# Mutating a minibinder against a Deinococcus DUF3197 domain-containing protein

Target sequence: MKIDEPLGVPGAPFDTLQAVQEVFTSAKVAGGQLIMITDQHGRRDQAQYAALIRVPGHAAELTAPAFGPQFGESGVLALRDLALWADTHGLVIKETVLSPGDFTRLVGEPDEAEVMRLIAAANPSDVGIYTTLPKKQDD

Starting binder sequence: HNYSYEVVRYAAKELRLIIRHWEMKGSFSDPVKEILKGVVEKVKGSSIYDKAEALLNAILNGASADEIRAKADELKAVIEAWLAQ

Modelled complex:
């Protein structure tokens, strides 16, 4: 499976979300997958997320690491909106957890073999997980 | 400053993502401009820096889309050369 450079900009939650929605504006996405990719080795209130989106008839798209509590309230809200967008549009939501090093390497240098392994290792997930994550703590 | 190879390598890839984002959107939001400033500082001291700074300055000064595209293309070429060595 070939992956273009990731969509969006690292650390820009809403710009990245918008890029995802715009790429798929005209696509039939139902029956596809959204795989949440996270490095939850630290505190849960500091988790960061990227996503891999697989839709029949479309090239797979990887996002920049821009979602989740690591990026503050905007990161939490954008993650929620990404998950709700997937759920509303009939994408099956899955999750893969990576070590921080593997996460950094994947989003910086996505490789077909690694992407295939993360797809195979992805676990079923639920939209509710991504709407209830805590905000990043300031201290 | 001489940043480590890994820091510069990661920053070079971030610059490619930022360029692609501009190519898709035609503009930069204020958050993305701030991210670009930080990424340009990470390549300081490398052969990438002069073209990265030129792109940043063009965006901040409100240069035409054609000028920004030209500087983005020059930056992409330098990044590709740097990554290939």
């Amino acid at each position: 499976m070939k992956i273009d450079e990731p969509l969006g900009v690292p650390g820009a939650p809403f710009d990245t979300l918008q890029a995802v929605q715009e790429v798929f504006t005209s696509a039939k996405v139902a029956g596809g997958q959204l795989i949440m990719i996270t490095d939850q080795h630290g505190r849960r209130d500091q988790a960061q997320y990227a996503a891999l989106i697989r839709v029949p008839g479309h090239a797979a798209e990887l996002t920049a690491p821009a979602f989740g509590p690591q990026f503050g309230e905007s990161g939490v809200l954008a993650l929620r909106d990404l998950a709700l967008w997937a759920d509303t549009h009939g994408l099956v939501i899955k999750e893969t957890v990576l070590s921080p090093g593997d996460f950094t390497r994947l989003v910086g240098e996505p490789d077909e073999a690694e992407v295939m392994r993360l797809i195979a290792a992805a676990n079923p997930s639920d939209v509710g997980i991504y709407t209830t994550l805590p905000k990043k703590q300031d201290d | 400053h001489n940043y480590s190879y890994e820091v510069v390598r990661y920053a070079a890839k971030e610059l490619r993502l930022i360029i692609r984002h501009w190519e898709m959107k035609g503009s930069f939001s204020d958050p993305v401009k701030e991210i670009l400033k930080g990424v340009v500082e990470k390549v300081k001291g490398s052969s990438i820096y002069d073209k990265a700074e030129a792109l940043l300055n063009a965006i901040l000064n409100g240069a035409s889309a054609d000028e920004i595209r030209a500087k983005a293309d020059e930056l992409k070429a330098v990044i590709e050369a740097w990554l290939a060595q």

All structures and effects described here were predicted computationally, and none was checked by experiment.

## Trial 1

Mutating binder Glu14 to Leu and Val32 to His was predicted to impair binding severely, so the starting design remained the parent. Glu14 had rested against target Pro10, and Val32, in helix 2, against target Val9 and Asp15. The variant could not be placed reliably. A bulkier, polar histidine may have suited Val9 poorly, though neither mutation was tested alone.

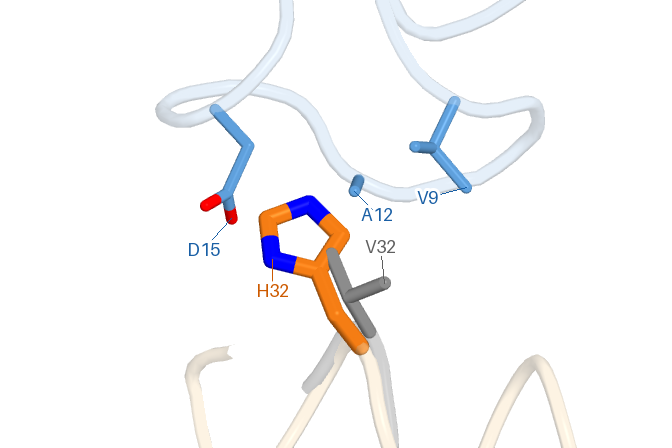
Binder Val32 to His on the parent's pose, with the old side chain gray, the new one orange, and target Val9, Ala12 and Asp15 blue. Each close-up shows one of several predicted models, with close polar atoms joined by dashes; a bond that most other predictions lack is treated as absent in the text.

## Trial 2

With binder Glu14 to Thr, Glu23 to Lys and Lys25 to Glu, computed binding went up, and this variant became the parent. Thr14 kept the contact with target Pro10, while neither residue at binder position 23 touched the target consistently. Glu25 retained a hydrogen bond to target Gln18 but traded the salt bridge with target Glu22 for a like-charge pairing. These contacts did not explain the gain.

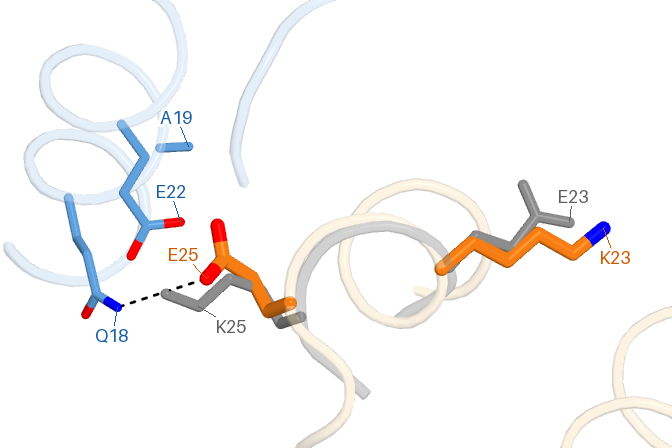
Binder Lys25 to Glu and Glu23 to Lys, with target Gln18, Ala19 and Glu22.

## Trial 3

Binder Arg16 to Lys and Val32 to Gln sent computed binding sharply down and were dropped. Arg16 had formed a salt bridge with target Glu5, and the variant had no dependable pose. Lysine preserved the charge, but perhaps not arginine's reach. Alternatively, polar glutamine may have been a poor neighbor for target Val9.

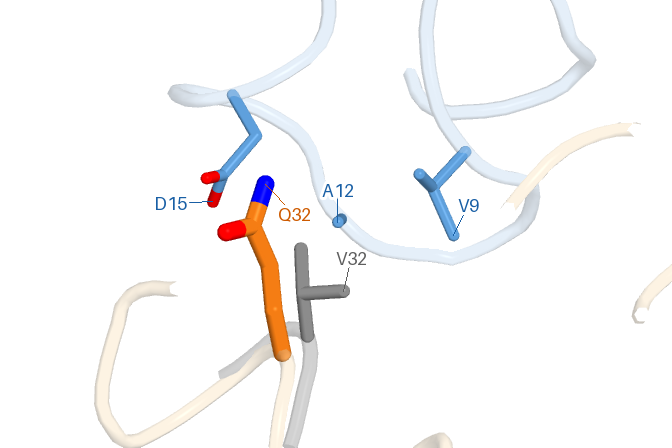
Binder Val32 to Gln on the parent's pose, with target Val9, Ala12 and Asp15.

## Trial 4

Binder Lys13 to Leu and Arg20 to Lys were predicted to improve binding greatly, and both were carried forward. Leu13 gave up a salt bridge to target Glu109 but lay against both Gly108 and Glu109. Lys20 still touched target Glu5 and hydrogen-bonded to its backbone, losing arginine's bond to the backbone of target Pro6. Nonpolar packing at position 13 may have outweighed an exposed ion pair, but the two effects were not separated.

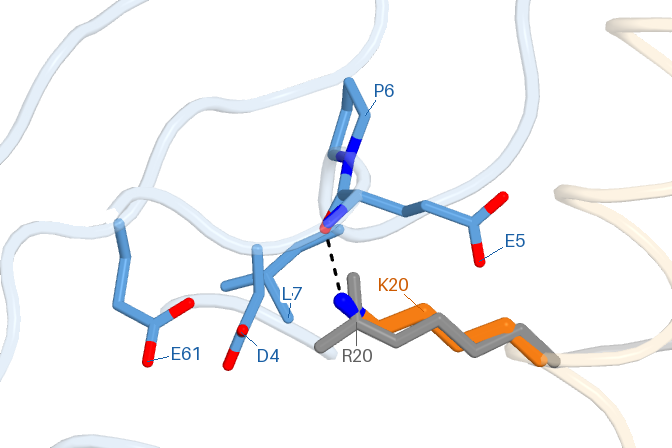
Binder Arg20 to Lys, with target Asp4, Glu5, Pro6, Leu7 and Glu61.

## Trial 5

After binder Leu13 to Lys, Thr14 to Gln and Ile18 to Phe, computed binding fell steeply, and the parent was kept. The binder adopted a different pose. Lys13 left target Gly108 and Glu109 to form salt bridges with Asp4 and Glu5. Gln14 moved from target Pro10 to Pro6 and hydrogen-bonded to the Val107 backbone, while Phe18 met target Pro10 instead of Val9. The new polar bonds apparently did not compensate for the original fit.

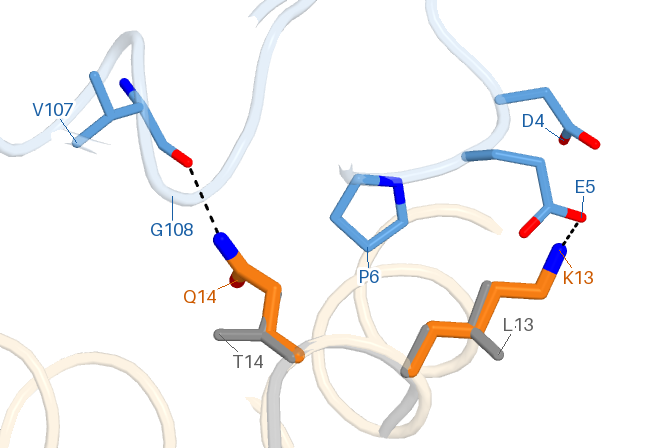
Binder Leu13 to Lys and Thr14 to Gln, with the old binder laid onto the new pose beside target Asp4, Glu5, Pro6 and Val107.

## Trial 6

Binder Tyr10 to Gln, Leu17 to Met and Val43 to Thr raised computed binding, giving a new parent. Met17 kept leucine's contacts with target Pro6 and Pro10 and exchanged Glu5 for Ala64, plausibly a better partner for a flexible, nonpolar chain. Binder position 10 only grazed the target before and after, and position 43 made no lasting contact. A like-charge approach between binder Glu80 and target Glu5 also disappeared, so Met17 could not take sole credit.

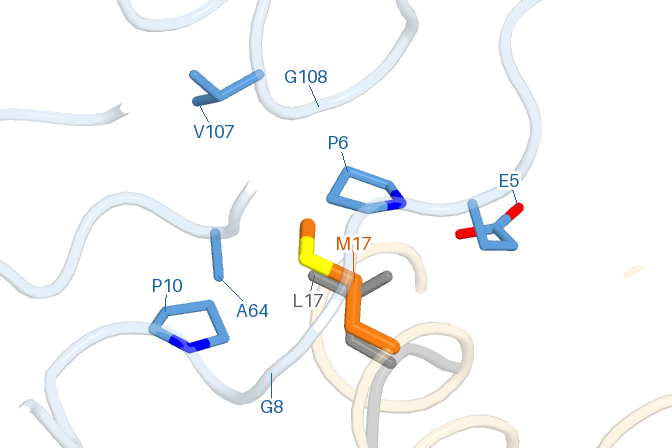
Binder Leu17 to Met, with target Glu5, Pro6, Pro10 and Ala64.

## Trial 7

Together, binder Arg16 to Leu, Glu25 to Asp and Ile35 to Met were predicted to impair binding heavily and were discarded. No trustworthy pose emerged. Leucine could not replace the salt bridge to target Glu5, and aspartate kept a negative charge at the position near target Glu22. Methionine may also have fitted less snugly than branched isoleucine against target Val9, Gly11 and Ala12.

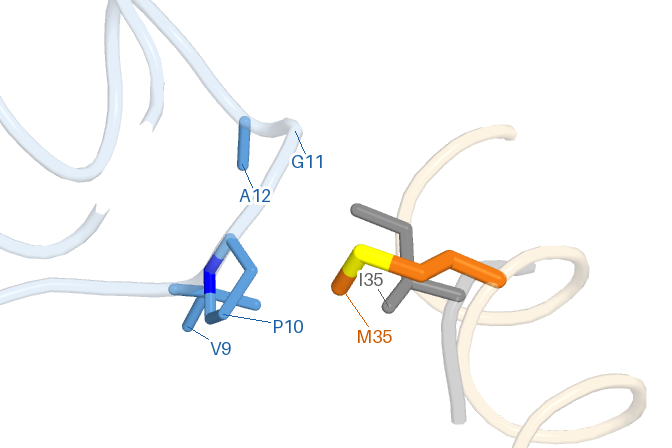
Binder Ile35 to Met on the parent's pose, with target Val9, Pro10, Gly11 and Ala12.

## Trial 8

Computed binding dropped far below the parent's with binder Lys20 to Phe and Met24 to Leu, so neither was kept. The variant's placement was uncertain. Phenylalanine's side chain could not donate lysine's hydrogen bond to the target Glu5 backbone, and shorter leucine may have missed methionine's contacts with target Leu7 and Ala19.

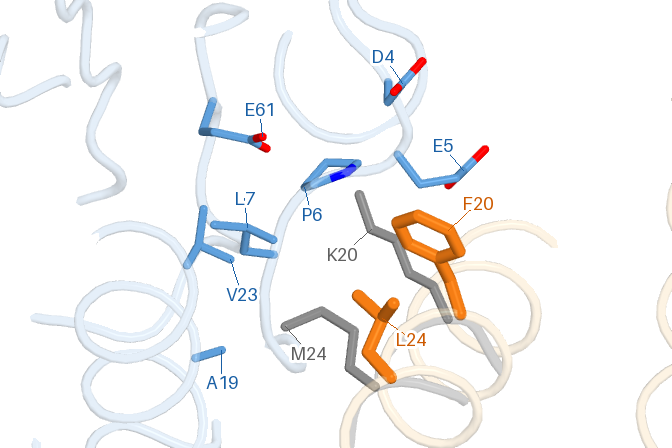
Binder Lys20 to Phe and Met24 to Leu on the parent's pose, with target Glu5, Leu7 and Ala19.

## Trial 9

Binder Ile18 to Lys, Lys20 to Ile and His21 to Phe brought a large fall in computed binding, and the parent stood. No pose was convincing. The mutations put a charge where Ile18 had met target Val9, removed the donor to the target Glu5 backbone, and replaced a polar ring that had touched target Val9 and Asp15. Any of these could have contributed.

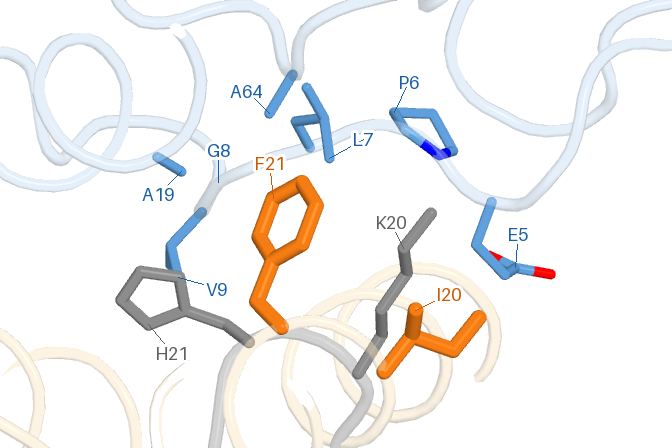
Binder Lys20 to Ile and His21 to Phe on the parent's pose, with target Glu5, Pro6, Leu7 and Val9.

## Trial 10

Binder Tyr3 to Arg, Glu25 to Thr and Phe28 to Leu left computed binding essentially unchanged and were not adopted. Binder loop positions 3 and 28 had no regular target contact in either design. Thr25 removed the like-charge pairing with target Glu22 without finding a partner, and binder Met17 lost touch with target Ala64. Either these changes mattered little or they offset each other.

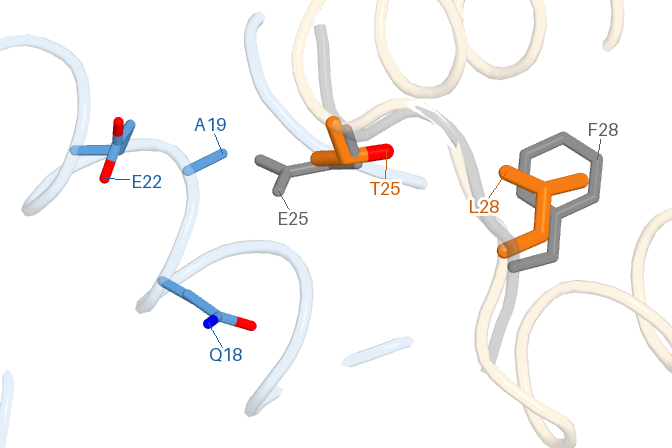
Binder Glu25 to Thr and Phe28 to Leu, with target Gln18, Ala19 and Glu22.

## Trial 11

Mutating binder Arg16 to Lys and Met17 to Ala was predicted to impair binding greatly, and both were set aside. The binder could not be positioned with confidence. Alanine was probably too small to span target Pro6, Pro10 and Ala64 as methionine had, and lysine may have altered the salt bridge to target Glu5.

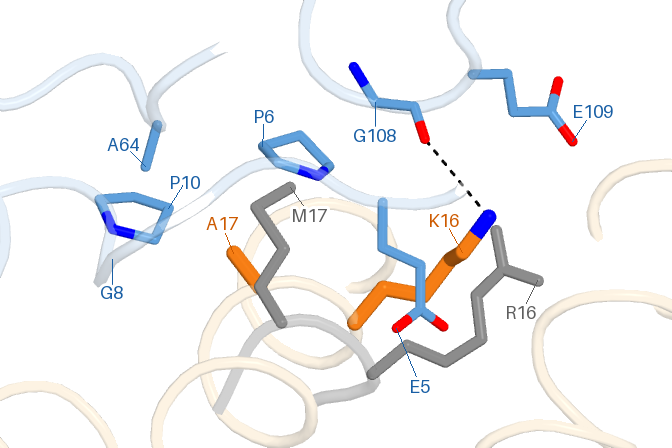
Binder Met17 to Ala and Arg16 to Lys, with target Glu5, Pro6, Pro10 and Ala64.

## Trial 12

With binder Glu25 to Asp and Ser29 to Arg, computed binding went far down, leaving the parent in place. The pose was unresolved. Ser29, in a binder loop, had hydrogen-bonded to target Asp15, and arginine may have been too long there despite its complementary charge. Aspartate, a poor helix former, may also have unsettled helix 1.

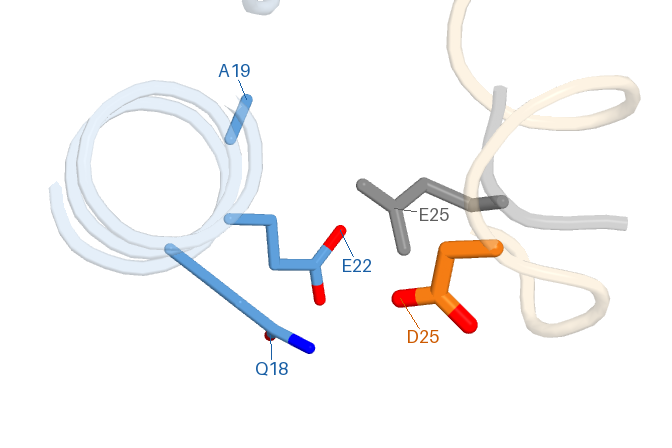
Binder Glu25 to Asp on the parent's pose, with target Gln18, Ala19 and Glu22.

## Trial 13

Binder Leu13 to Ile, Met17 to Lys and Glu25 to Asp lowered computed binding drastically and were rejected. No reliable complex was obtained. Lysine introduced a charge at the position facing nonpolar target Pro6, Pro10 and Ala64, a likely cost. Isoleucine's different branching may have disturbed the fit against target Gly108 and Glu109, while aspartate's share remained unknown.

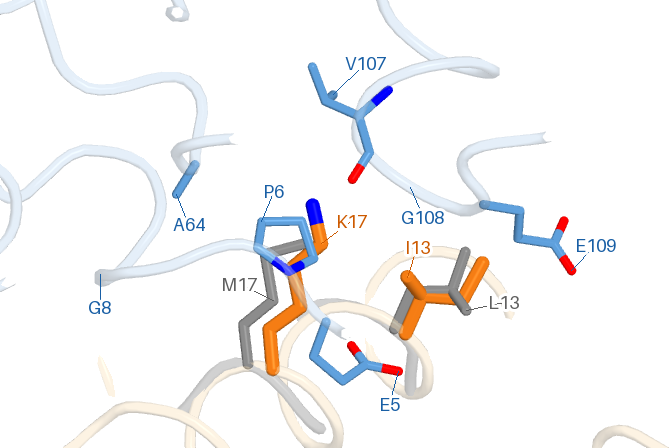
Binder Met17 to Lys and Leu13 to Ile on the parent's pose, with target Pro6, Ala64, Gly108 and Glu109.

## Trial 14

The combination of binder Leu13 to Val, Arg16 to Asn and Lys20 to Glu was predicted to impair binding severely and was not retained. Its placement was unclear. Both positive side chains that had touched target Glu5 were gone, one replaced by a potentially repelling acid. Valine also offered less reach toward target Gly108 and Glu109.

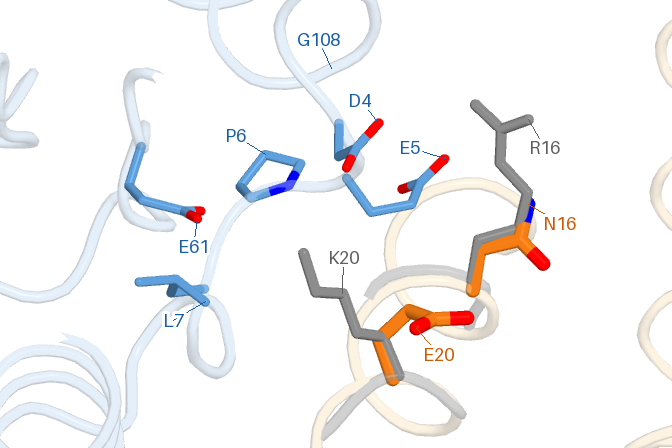
Binder Lys20 to Glu and Arg16 to Asn on the parent's pose, with target Asp4, Glu5 and Glu61.

## Trial 15

Computed binding plunged with binder His21 to Lys, Glu25 to Asn and Ile35 to Tyr, so the parent was unchanged. The variant had no well-defined pose. Tyrosine may have crowded target Val9, Gly11 and Ala12, and lysine lacked the ring that had lain against target Val9 and Asp15. Asparagine removed the like charge near target Glu22, but any benefit was not apparent.

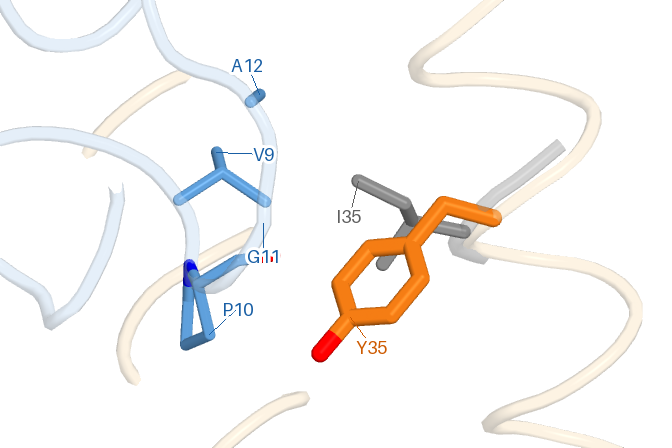
Binder Ile35 to Tyr on the parent's pose, with target Val9, Pro10, Gly11 and Ala12.

## Trial 16

Binder Arg16 to Glu and Ser29 to Met drove computed binding steeply down and were abandoned. No credible pose was found. Glutamate reversed the charge facing target Glu5, and methionine lacked the hydroxyl for a hydrogen bond to target Asp15. Either loss could have accounted for the result.

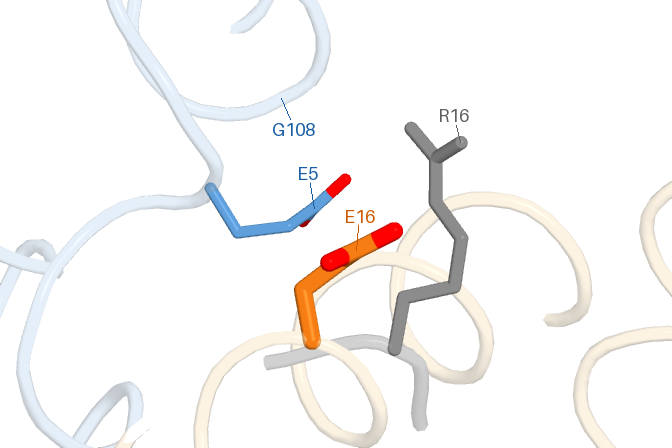
Binder Arg16 to Glu on the parent's pose, with target Glu5 and Gly108.

## The best design and what the predictions favor

The best design came from trial 6 and combined the mutations of trials 2, 4 and 6. Its interface was modelled with confidence, and its predicted binding was far better than the starting design's.

Final binder sequence: HNYSYEVVRQAALTLRMIIKHWKMEGSFSDPVKEILKGVVEKTKGSSIYDKAEALLNAILNGASADEIRAKADELKAVIEAWLAQ

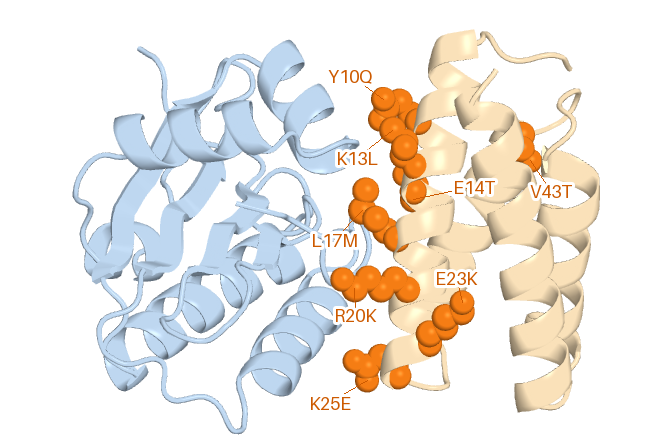
The final complex, with the target pale blue, the binder pale orange, and side chains that differ from the start as orange spheres.

The predictions favored closely fitting, mostly nonpolar side chains along the target's loop from Pro6 to Ala12. Binder Met17 covered Pro6, Pro10 and nearby Ala64, and binder Thr14 touched Pro10. Binder Ile18, His21, Val32 and Ile35 surrounded target Val9. On the flanks, binder Met24 met target Leu7 and Ala19, and binder Leu13 met target Gly108 and Glu109.

The target's acidic residues were best served by positive or hydrogen-bonding partners: binder Arg16 and Lys20 at Glu5, Arg9 at Glu109, and the small Ser29 at Asp15. Not every salt bridge was needed, since those from binder positions 13 and 25 were lost as computed binding rose. Position 25 accommodated Lys, Glu and Thr, although every variant with Asp or Asn there fared poorly.

The predictions argued against replacing binder Arg16, even with lysine, removing the positive donor at position 20, shrinking or charging position 17, and placing larger side chains at positions 29, 32 and 35. Because every trial combined mutations, these position-by-position preferences remained inferences.